Improving a Minibinder Against a Bacillales DNA Gyrase Inhibitor, One Mutant at a Time

The target is a DNA gyrase inhibitor from Bacillales, and the sequence used here may be a single domain of it.

Target sequence: MKIKIENLPNYHIAYVRQVGPYGPQNAQTMGKLKNWAKDNNLLHEKAIILGIAQDHPDTTPPEKCRYDACLVISNNYEIDEAVSKSELPGGKYAIYKVKHTAEDIQQAWDEIFTELLNSGYQIDDRSIFERYSIELVEQDYCEICVPVK

The binder is a 79-residue minibinder.

Starting binder sequence: LREEIRELARRYAGRPNALLRLLEAFFAFFRRRGEYVSPEDYRFALREARRFGYRFPDTSPRALFRLFLGREALSRYSR

Predicted structure:
Amino acid sequence: MKIKIENLPNYHIAYVRQVGPYGPQNAQTMGKLKNWAKDNNLLHEKAIILGIAQDHPDTTPPEKCRYDACLVISNNYEIDEAVSKSELPGGKYAIYKVKHTAEDIQQAWDEIFTELLNSGYQIDDRSIFERYSIELVEQDYCEICVPVK
Amino acid sequence: LREEIRELARRYAGRPNALLRLLEAFFAFFRRRGEYVSPEDYRFALREARRFGYRFPDTSPRALFRLFLGREALSRYSR
């Protein structure tokens, strides 16, 4: 698997937060975000959707784990009460393109840990996320984005 | 407890994907005990890993933990 280094802009995001055990509910939370995006005419061909796990199940009780389903929006977009607004810092990221299947995503995560640690890049203390651009998802791919410095 | 963590670090030293294997075993050890990991024990595990010759970037323990978090949380539930 080949990493690609990319400098990302700051992302402004609208997000729906799930609080509770990670699992099938993550897909339901993503569905809520996508429906909101469709209802607001934001799910266009260049839309970017992110998935972020904020907590680790081995250090956080399952009922307190947070999963954020996110849509990248313009910085002055006015959201409603259905979603929250936040920002993800830009900068240098290691980007891993991976087939959008459970098995390939699991395998990619196993490989990314070792490959990134052997690369000499230092992992930065910013959010790691899965990125879903329409173009790549239509080709059955998604991306794992790891902040580096 | 520290001795068990040290033994895990020794066990995987020099093996392929050594740090990943160590972290998997370390967190599984606490899971079997029904316990959450303290930051102090996690940092101790990383210090022991370096002492046993594990090679990984000078990445903060928190940043390394975020990478492991993504693996455990997103890979299994990101569908």
């Amino acid at each position: 698997m080949k990493i690609k280094i990319e400098n990302l802009p700051n992302y402004h995001i609208a997000y729906v937060r799930q609080v509770g055990p990670y699992g099938p509910q993550n897909a339901q939370t993503m569905g809520k975000l996508k429906n909101w995006a469709k209802d607001n005419n934001l799910l266009h061909e260049k839309a970017i959707i992110l998935g972020i796990a904020q907590d680790h199940p081995d250090t956080t009780p399952p009922e307190k784990c947070r999963y954020d389903a996110c849509l990248v929006i313009s910085n002055n977009y006015e959201i409603d009460e259905a979603v929250s607004k936040s920002e993800l810092p830009g900068g240098k990221y290691a980007i891993y393109k991976v087939k959008h299947t459970a098995e390939d995503i699991q395998q990619a995560w196993d490989e990314i840990f070792t490959e990134l640690l052997n690369s000499g890049y230092q992992i930065d203390d910013r959010s790691i996320f899965e990125r879903y651009s329409i173009e790549l998802v239509e080709q059955d791919y998604c991306e794992i984005c790891v902040p580096v410095k | 407890l520290r001795e068990e963590i040290r033994e895990l670090a020794r066990r995987y030293a020099g093996r392929p994907n050594a740090l990943l294997r160590l972290l998997e075993a370390f967190f599984a050890f606490f899971r079997r005990r029904g316990e959450y990991v303290s930051p102090e024990d996690y940092r101790f595990a990383l210090r022991e890993a370096r002492r046993f010759g594990y090679r990984f970037p000078d990445t903060s323990p928190r940043a390394l933990f975020r990478l492991f978090l993504g693996r455990e949380a997103l890979s299994r539930y990101s569908r």

Every structure and every outcome below is computed; nothing here has been measured in an assay.

The target's site has three parts: a helix showing W109, F113 and L117; a loop running from Q54 to P62, with acidic D55 and D58; and a second loop from I123 to I128, which includes acidic D125. Strand residues A53, Y67 and E130 lie between them. The binder meets this surface mostly with its fourth helix, residues 58 to 76, helped by its second helix and the loops around Y36 and Y77. Each mutant is compared with the current lead, which at first is the starting design.

Trial 1. Note re L19Y: it is predicted to weaken affinity for the target. L19, on the binder's second helix, rests against the target's L117. The model does not settle on a placement for Y19, so its new contacts cannot be read. A likely reason is that tyrosine is bulkier and more polar than the leucine it replaces. The starting design remains the lead.

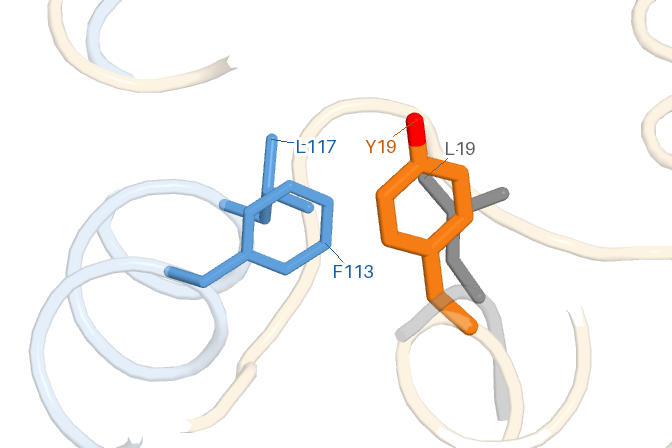
L19Y laid onto the earlier design's pose, with the old side chain in gray, the new one in orange and the target's F113 and L117 in blue. The close-ups each come from a single predicted structure, whose polar contacts are dashed; the text follows the consensus of the predictions, so the two can differ.

Trial 2. Looking at G70K, the predicted call is reduced binding. G70 sits on the fourth helix, only just within reach of the target's W109. Where K70 would go is left uncertain by the model. Lysine brings a long, charged chain to a spot beside a largely nonpolar ring, which probably suits it poorly. The lead is unchanged.

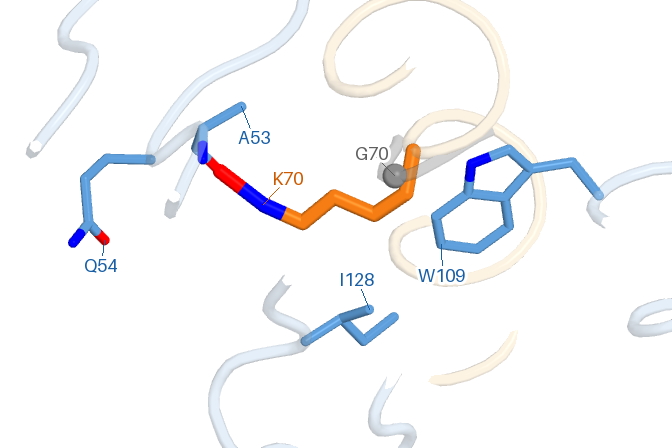
G70K beside the target's A53, Q54, W109 and I128.

Trial 3. Variant R62Y: predicted target affinity versus the current lead is lower. R62, near the start of the fourth helix, forms a salt bridge with the target's D125. Y62 has no reliable modelled position, but tyrosine carries no positive charge, so the loss of that pairing is a plausible cause. R62 stays.

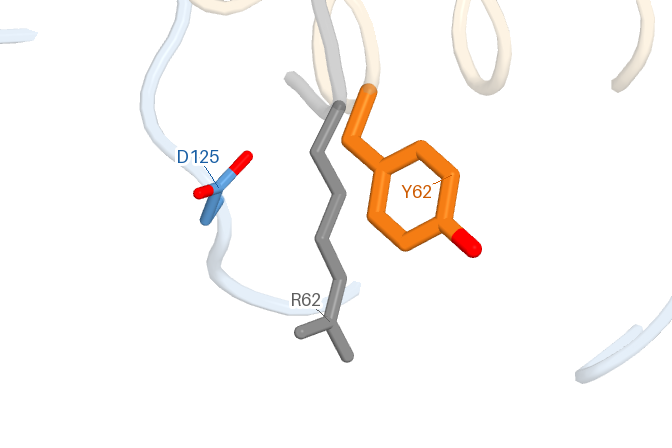
R62Y facing the target's D125.

Trial 4. Note re F65Q: the prediction is weaker affinity for the target. F65, on the fourth helix, lies against the target's H56 and T59. The pose of Q65 is unresolved. Glutamine lacks phenylalanine's large nonpolar ring, and that may be what this contact needs. F65 is kept.

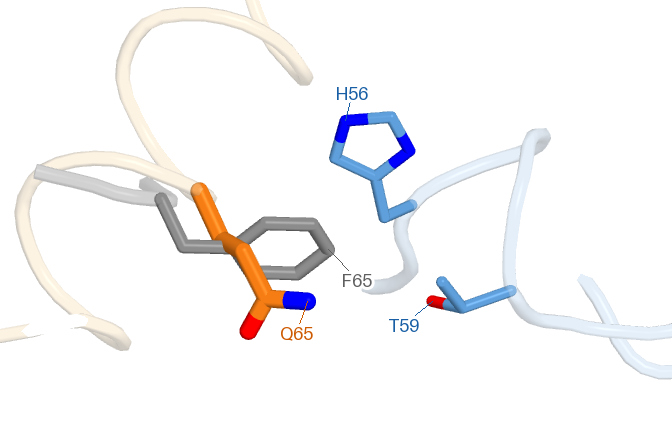
F65Q near the target's H56 and T59.

Trial 5. With R66E, the predicted call is again reduced binding. R66 makes a salt bridge with the target's D125, as R62 does. The model gives no dependable placement for E66. The edit swaps a positive charge for a negative one near an acidic residue, so repulsion is a reasonable inference. The lead keeps R66.

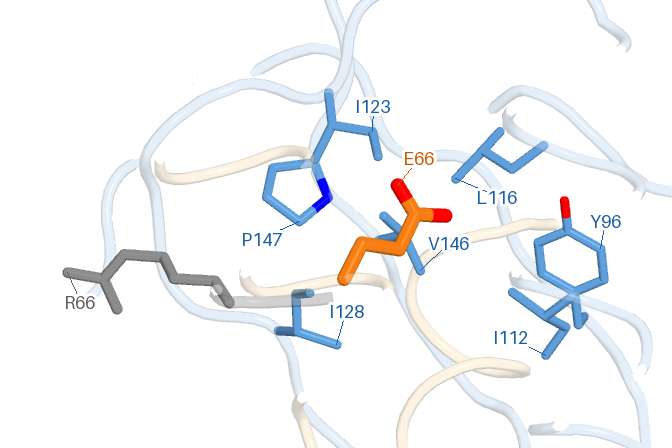
R66E laid onto the earlier design's pose, with the target's Y96, I112, L116, I123, I128, V146 and P147.

Trial 6. Variant R31H: predicted target affinity versus the current lead is lower. R31, on the second helix, forms a salt bridge with the target's D58. H31 cannot be placed with confidence. Histidine is shorter than arginine and often uncharged, so it is probably a weaker partner for an acid. R31 remains.

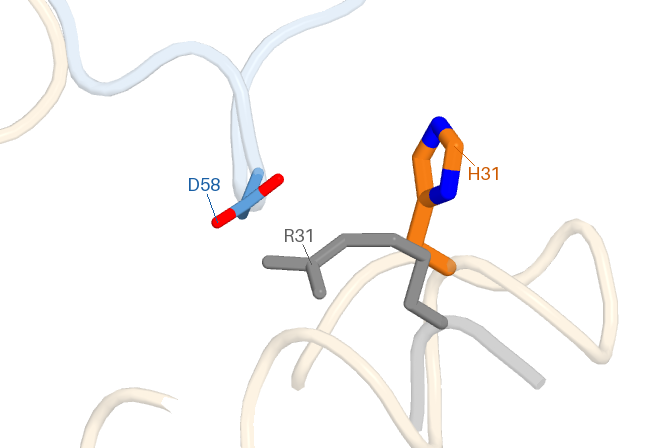
R31H by the target's D58.

Trial 7. Note re R71I: it is expected to weaken affinity for the target. R71, on the fourth helix, lies along the target's W109 and forms a salt bridge with D110. No trustworthy position emerges for I71. Isoleucine could still touch a nonpolar surface but cannot pair with the acid, which may account for the drop. The lead does not change.

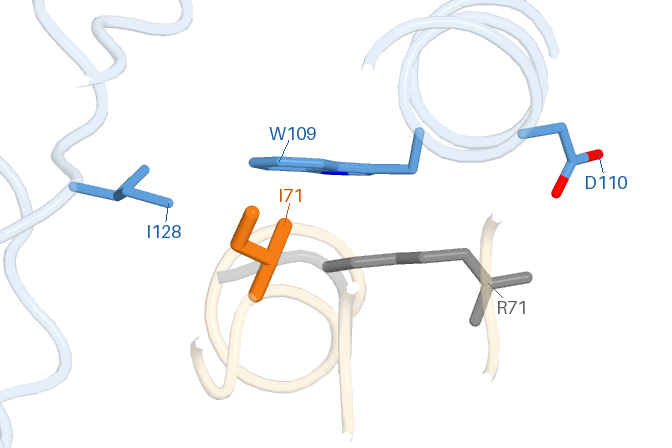
R71I near the target's W109, D110 and I128.

Trial 8. The mutant F27Y + A63G + G70A is next, and the predicted call is reduced binding. F27, on the second helix, rests against the target's D58; A63 touches I123 and D125; G70 is just within reach of W109. The modelled pose is unclear for all three replacements. Because the edits came together, the result cannot be pinned on any one of them. None is carried forward.

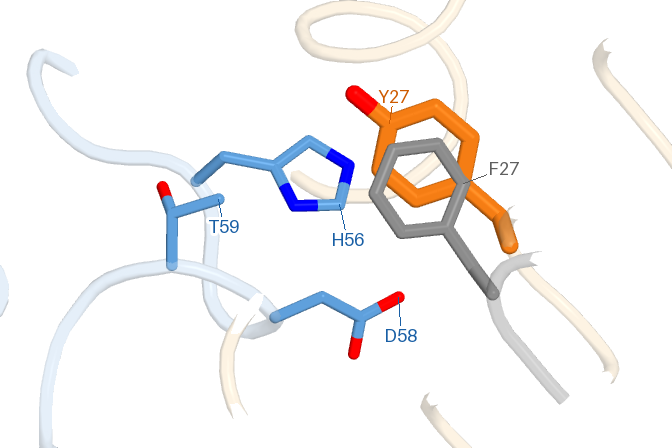
F27Y, from the triple mutant, near the target's H56, D58 and T59.

Trial 9. Variant P57I + F65H + R79Y: predicted target affinity versus the current lead is lower. P57 rests against the target's L117, F65 covers H56 and T59, and R79, at the binder's C-terminal end, grazes A27 and A102. The new side chains have no settled positions. Histidine is a smaller, more polar ring than phenylalanine, so F65H may contribute, but the trial does not isolate it. All three edits are dropped.

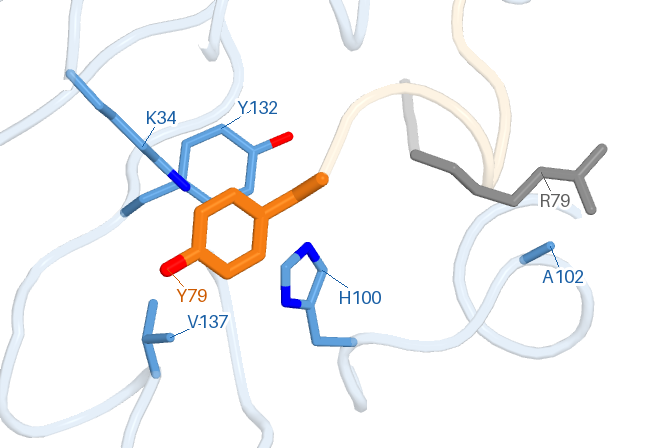
R79Y, from the triple mutant, laid onto the earlier design's pose with the target's K34, H100, A102, Y132 and V137.

Trial 10. Note re P57S + F65V + F68E: together they are predicted to weaken affinity for the target. P57 and F65 have the contacts just described, while F68 lies against the target's H56 and F113. The model is unsure where the replacements sit. F68E puts a negative charge where a nonpolar ring met F113, a probable liability, though its share of the loss is unknown. The starting design is still the lead.

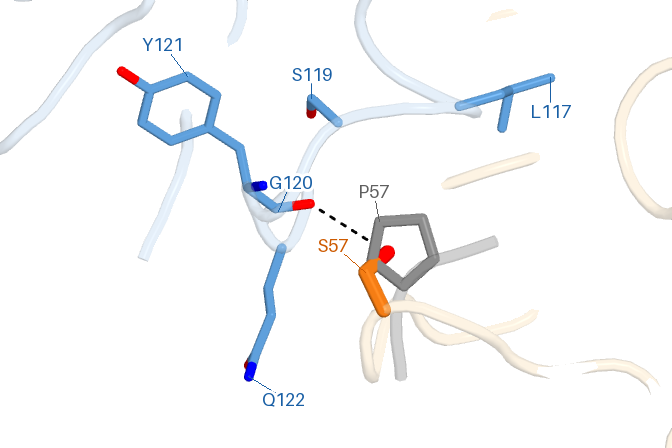
P57S, from the triple mutant, near the target's L117, S119, G120, Y121 and Q122.

Trial 11. Looking at L69Q, the predicted call is enhanced binding. L69, on the fourth helix, lies against the target's D55 and H56. Q69 keeps both contacts, and its side chain adds hydrogen bonds to the backbone of A53, Q54 and H56. Nearby, the binder's E72 now touches P57. The likely gain is that a polar side chain can satisfy exposed backbone groups that leucine cannot. L69Q joins the lead.

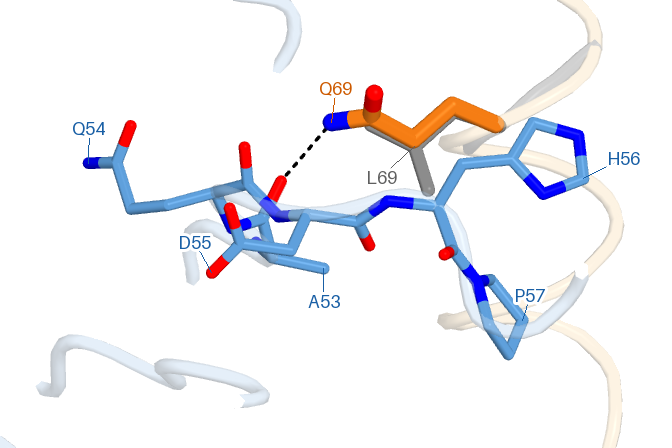
L69Q with the target's A53, Q54, D55, H56 and P57.

Trial 12. Variant G70A: predicted target affinity versus the current lead is higher. G70 had little contact with the target; A70 rests against W109 and I128. Y36 loses its touch on T60, and E72 loses H56. The small nonpolar methyl group probably suits this surface better than either no side chain or the long, charged one of G70K. The same edit was part of the losing trio in trial 8, so the trouble there may have come from its partners, although the lead has since gained L69Q. G70A is carried forward.

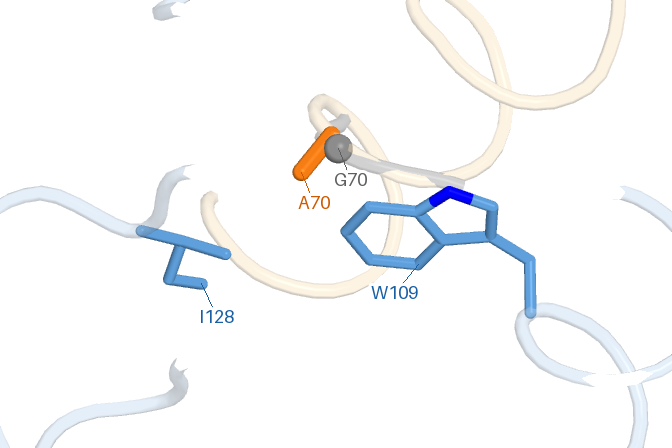
G70A with the target's W109 and I128.

Trial 13. Note re L20N + L67K + L74V: the trio is predicted to weaken affinity for the target by a large margin. L20 rests against the target's F113; L67 reaches F113, I123, I128 and V146; L74 touches A53, Y67, W109 and E130. The mutant's pose is too uncertain to show what replaces these contacts. Putting polar or charged groups at L20 and L67, against mostly nonpolar neighbors, is a likely cost, but the edits cannot be separated. All three leucines stay.

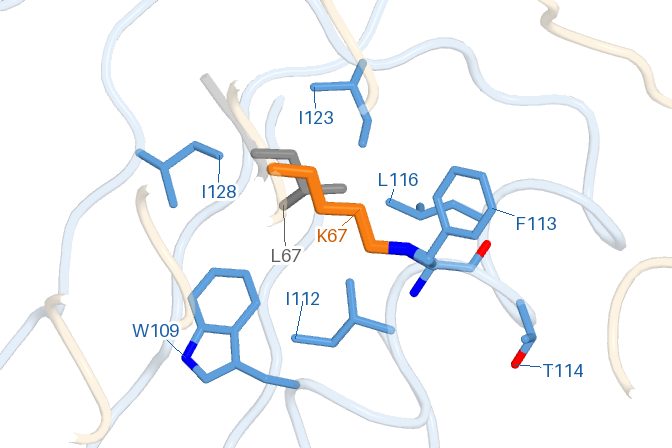
L67K, from the triple mutant, among the target's W109, I112, F113, T114, L116, I123 and I128.

Trial 14. For Y77L, the predicted call is enhanced binding. Y77, in the binder's C-terminal loop, lies against the target's Y22 and G23. L77 keeps Y22, gives up G23, and adds N26 and Y67. Elsewhere, R21 gains a salt bridge with D110 and R55 reaches L117 and N118, while L19, L23 and F56 each lose a contact on the target's helix. A compact nonpolar side chain seems to suit this patch at least as well as an aromatic one. Y77L enters the lead.

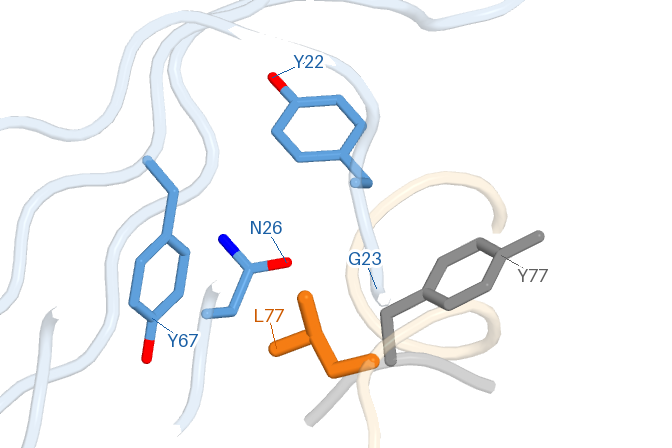
Y77L with the target's Y22, G23, N26 and Y67.

Trial 15. Variant L74F: predicted target affinity versus the current lead is lower. L74 touches the target's A53 and E130. F74 keeps both and adds G51, I52, I128 and F129, while R21 loses its salt bridge with D110 and N17 its hydrogen bond to T114. The contacts do not clearly explain the result, since the new ring touches more of the target, not less. L74 is retained.

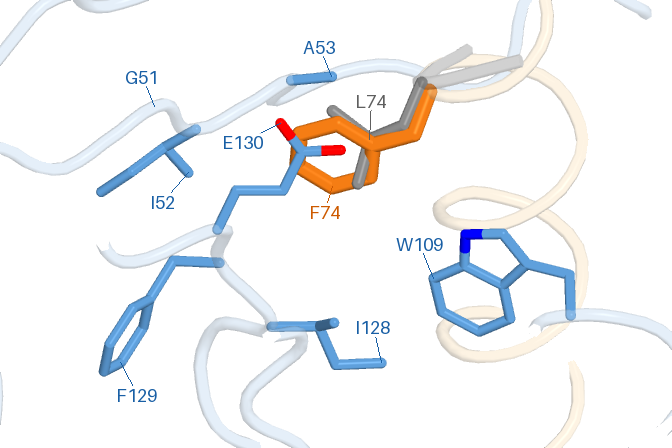
L74F with the target's G51, I52, A53, W109, I128, F129 and E130.

Trial 16. Note re Y36M + P61A + F68L: this mutant is predicted to improve affinity for the target. Y36 touches the target's T59, T60 and P61; M36 exchanges P61 for D58. P61 has no steady target contact, and neither does A61. F68 only grazed H56 and F113, whereas L68 rests against F113. N17 and L20 also reach L117, and V37 gains a backbone hydrogen bond with D58, while the R21 and N17 polar contacts named in trial 15 are lost. Flexible, nonpolar side chains may fit here, but credit cannot be divided among the edits. All three join the lead.

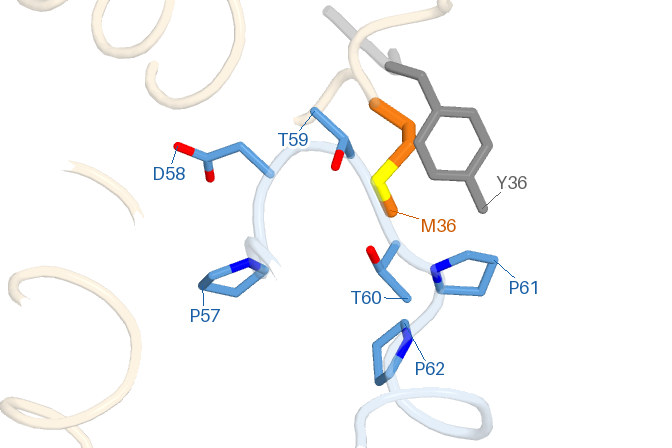
Y36M, from the triple mutant, with the target's P57, D58, T59, T60, P61 and P62.

This last mutant is the overall best, predicted to bind far better than the starting design. It carries Y36M, P61A, F68L, L69Q, G70A and Y77L.

Final binder sequence: LREEIRELARRYAGRPNALLRLLEAFFAFFRRRGEMVSPEDYRFALREARRFGYRFPDTSARALFRLLQAREALSRLSR

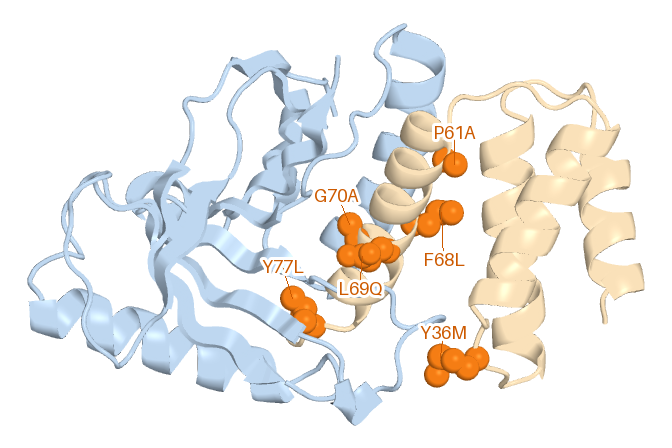
The whole final complex, with the target in pale blue, the binder in pale orange and the side chains that differ from the start as orange spheres.

What this target wants from a binder, as far as the predictions go, is a helix that is greasy in the middle and basic where the target is acidic. Against W109, F113 and the I123 to I128 loop, they favor nonpolar side chains at L20, L67 and L68, and a small one at A70, where lysine fared badly. L74 is best left as leucine: phenylalanine alone lost, and valine lost in a trio. F65 should stay phenylalanine over H56 and T59, since glutamine lost alone, and histidine and valine lost in company.

Arginine is favored at R62 and R66 for D125, and at R31 for D58. R71 is also worth keeping, although its final contacts are with W109 and F113 and no longer include the salt bridge to D110. Q69 shows the value of a side chain that can hydrogen-bond to the exposed backbone around A53 and Q54. At position 77, leucine is preferred to tyrosine; at 36, methionine looks acceptable, but it was tested only alongside other edits.

The predictions advise against removing or reversing positive charge near D58 and D125, and they make charge in the nonpolar center look risky. They also warn against judging an edit by contact count alone, as L74F shows. One loose end is the binder's E72, which sits close to the target's D58 with the same charge and was never varied.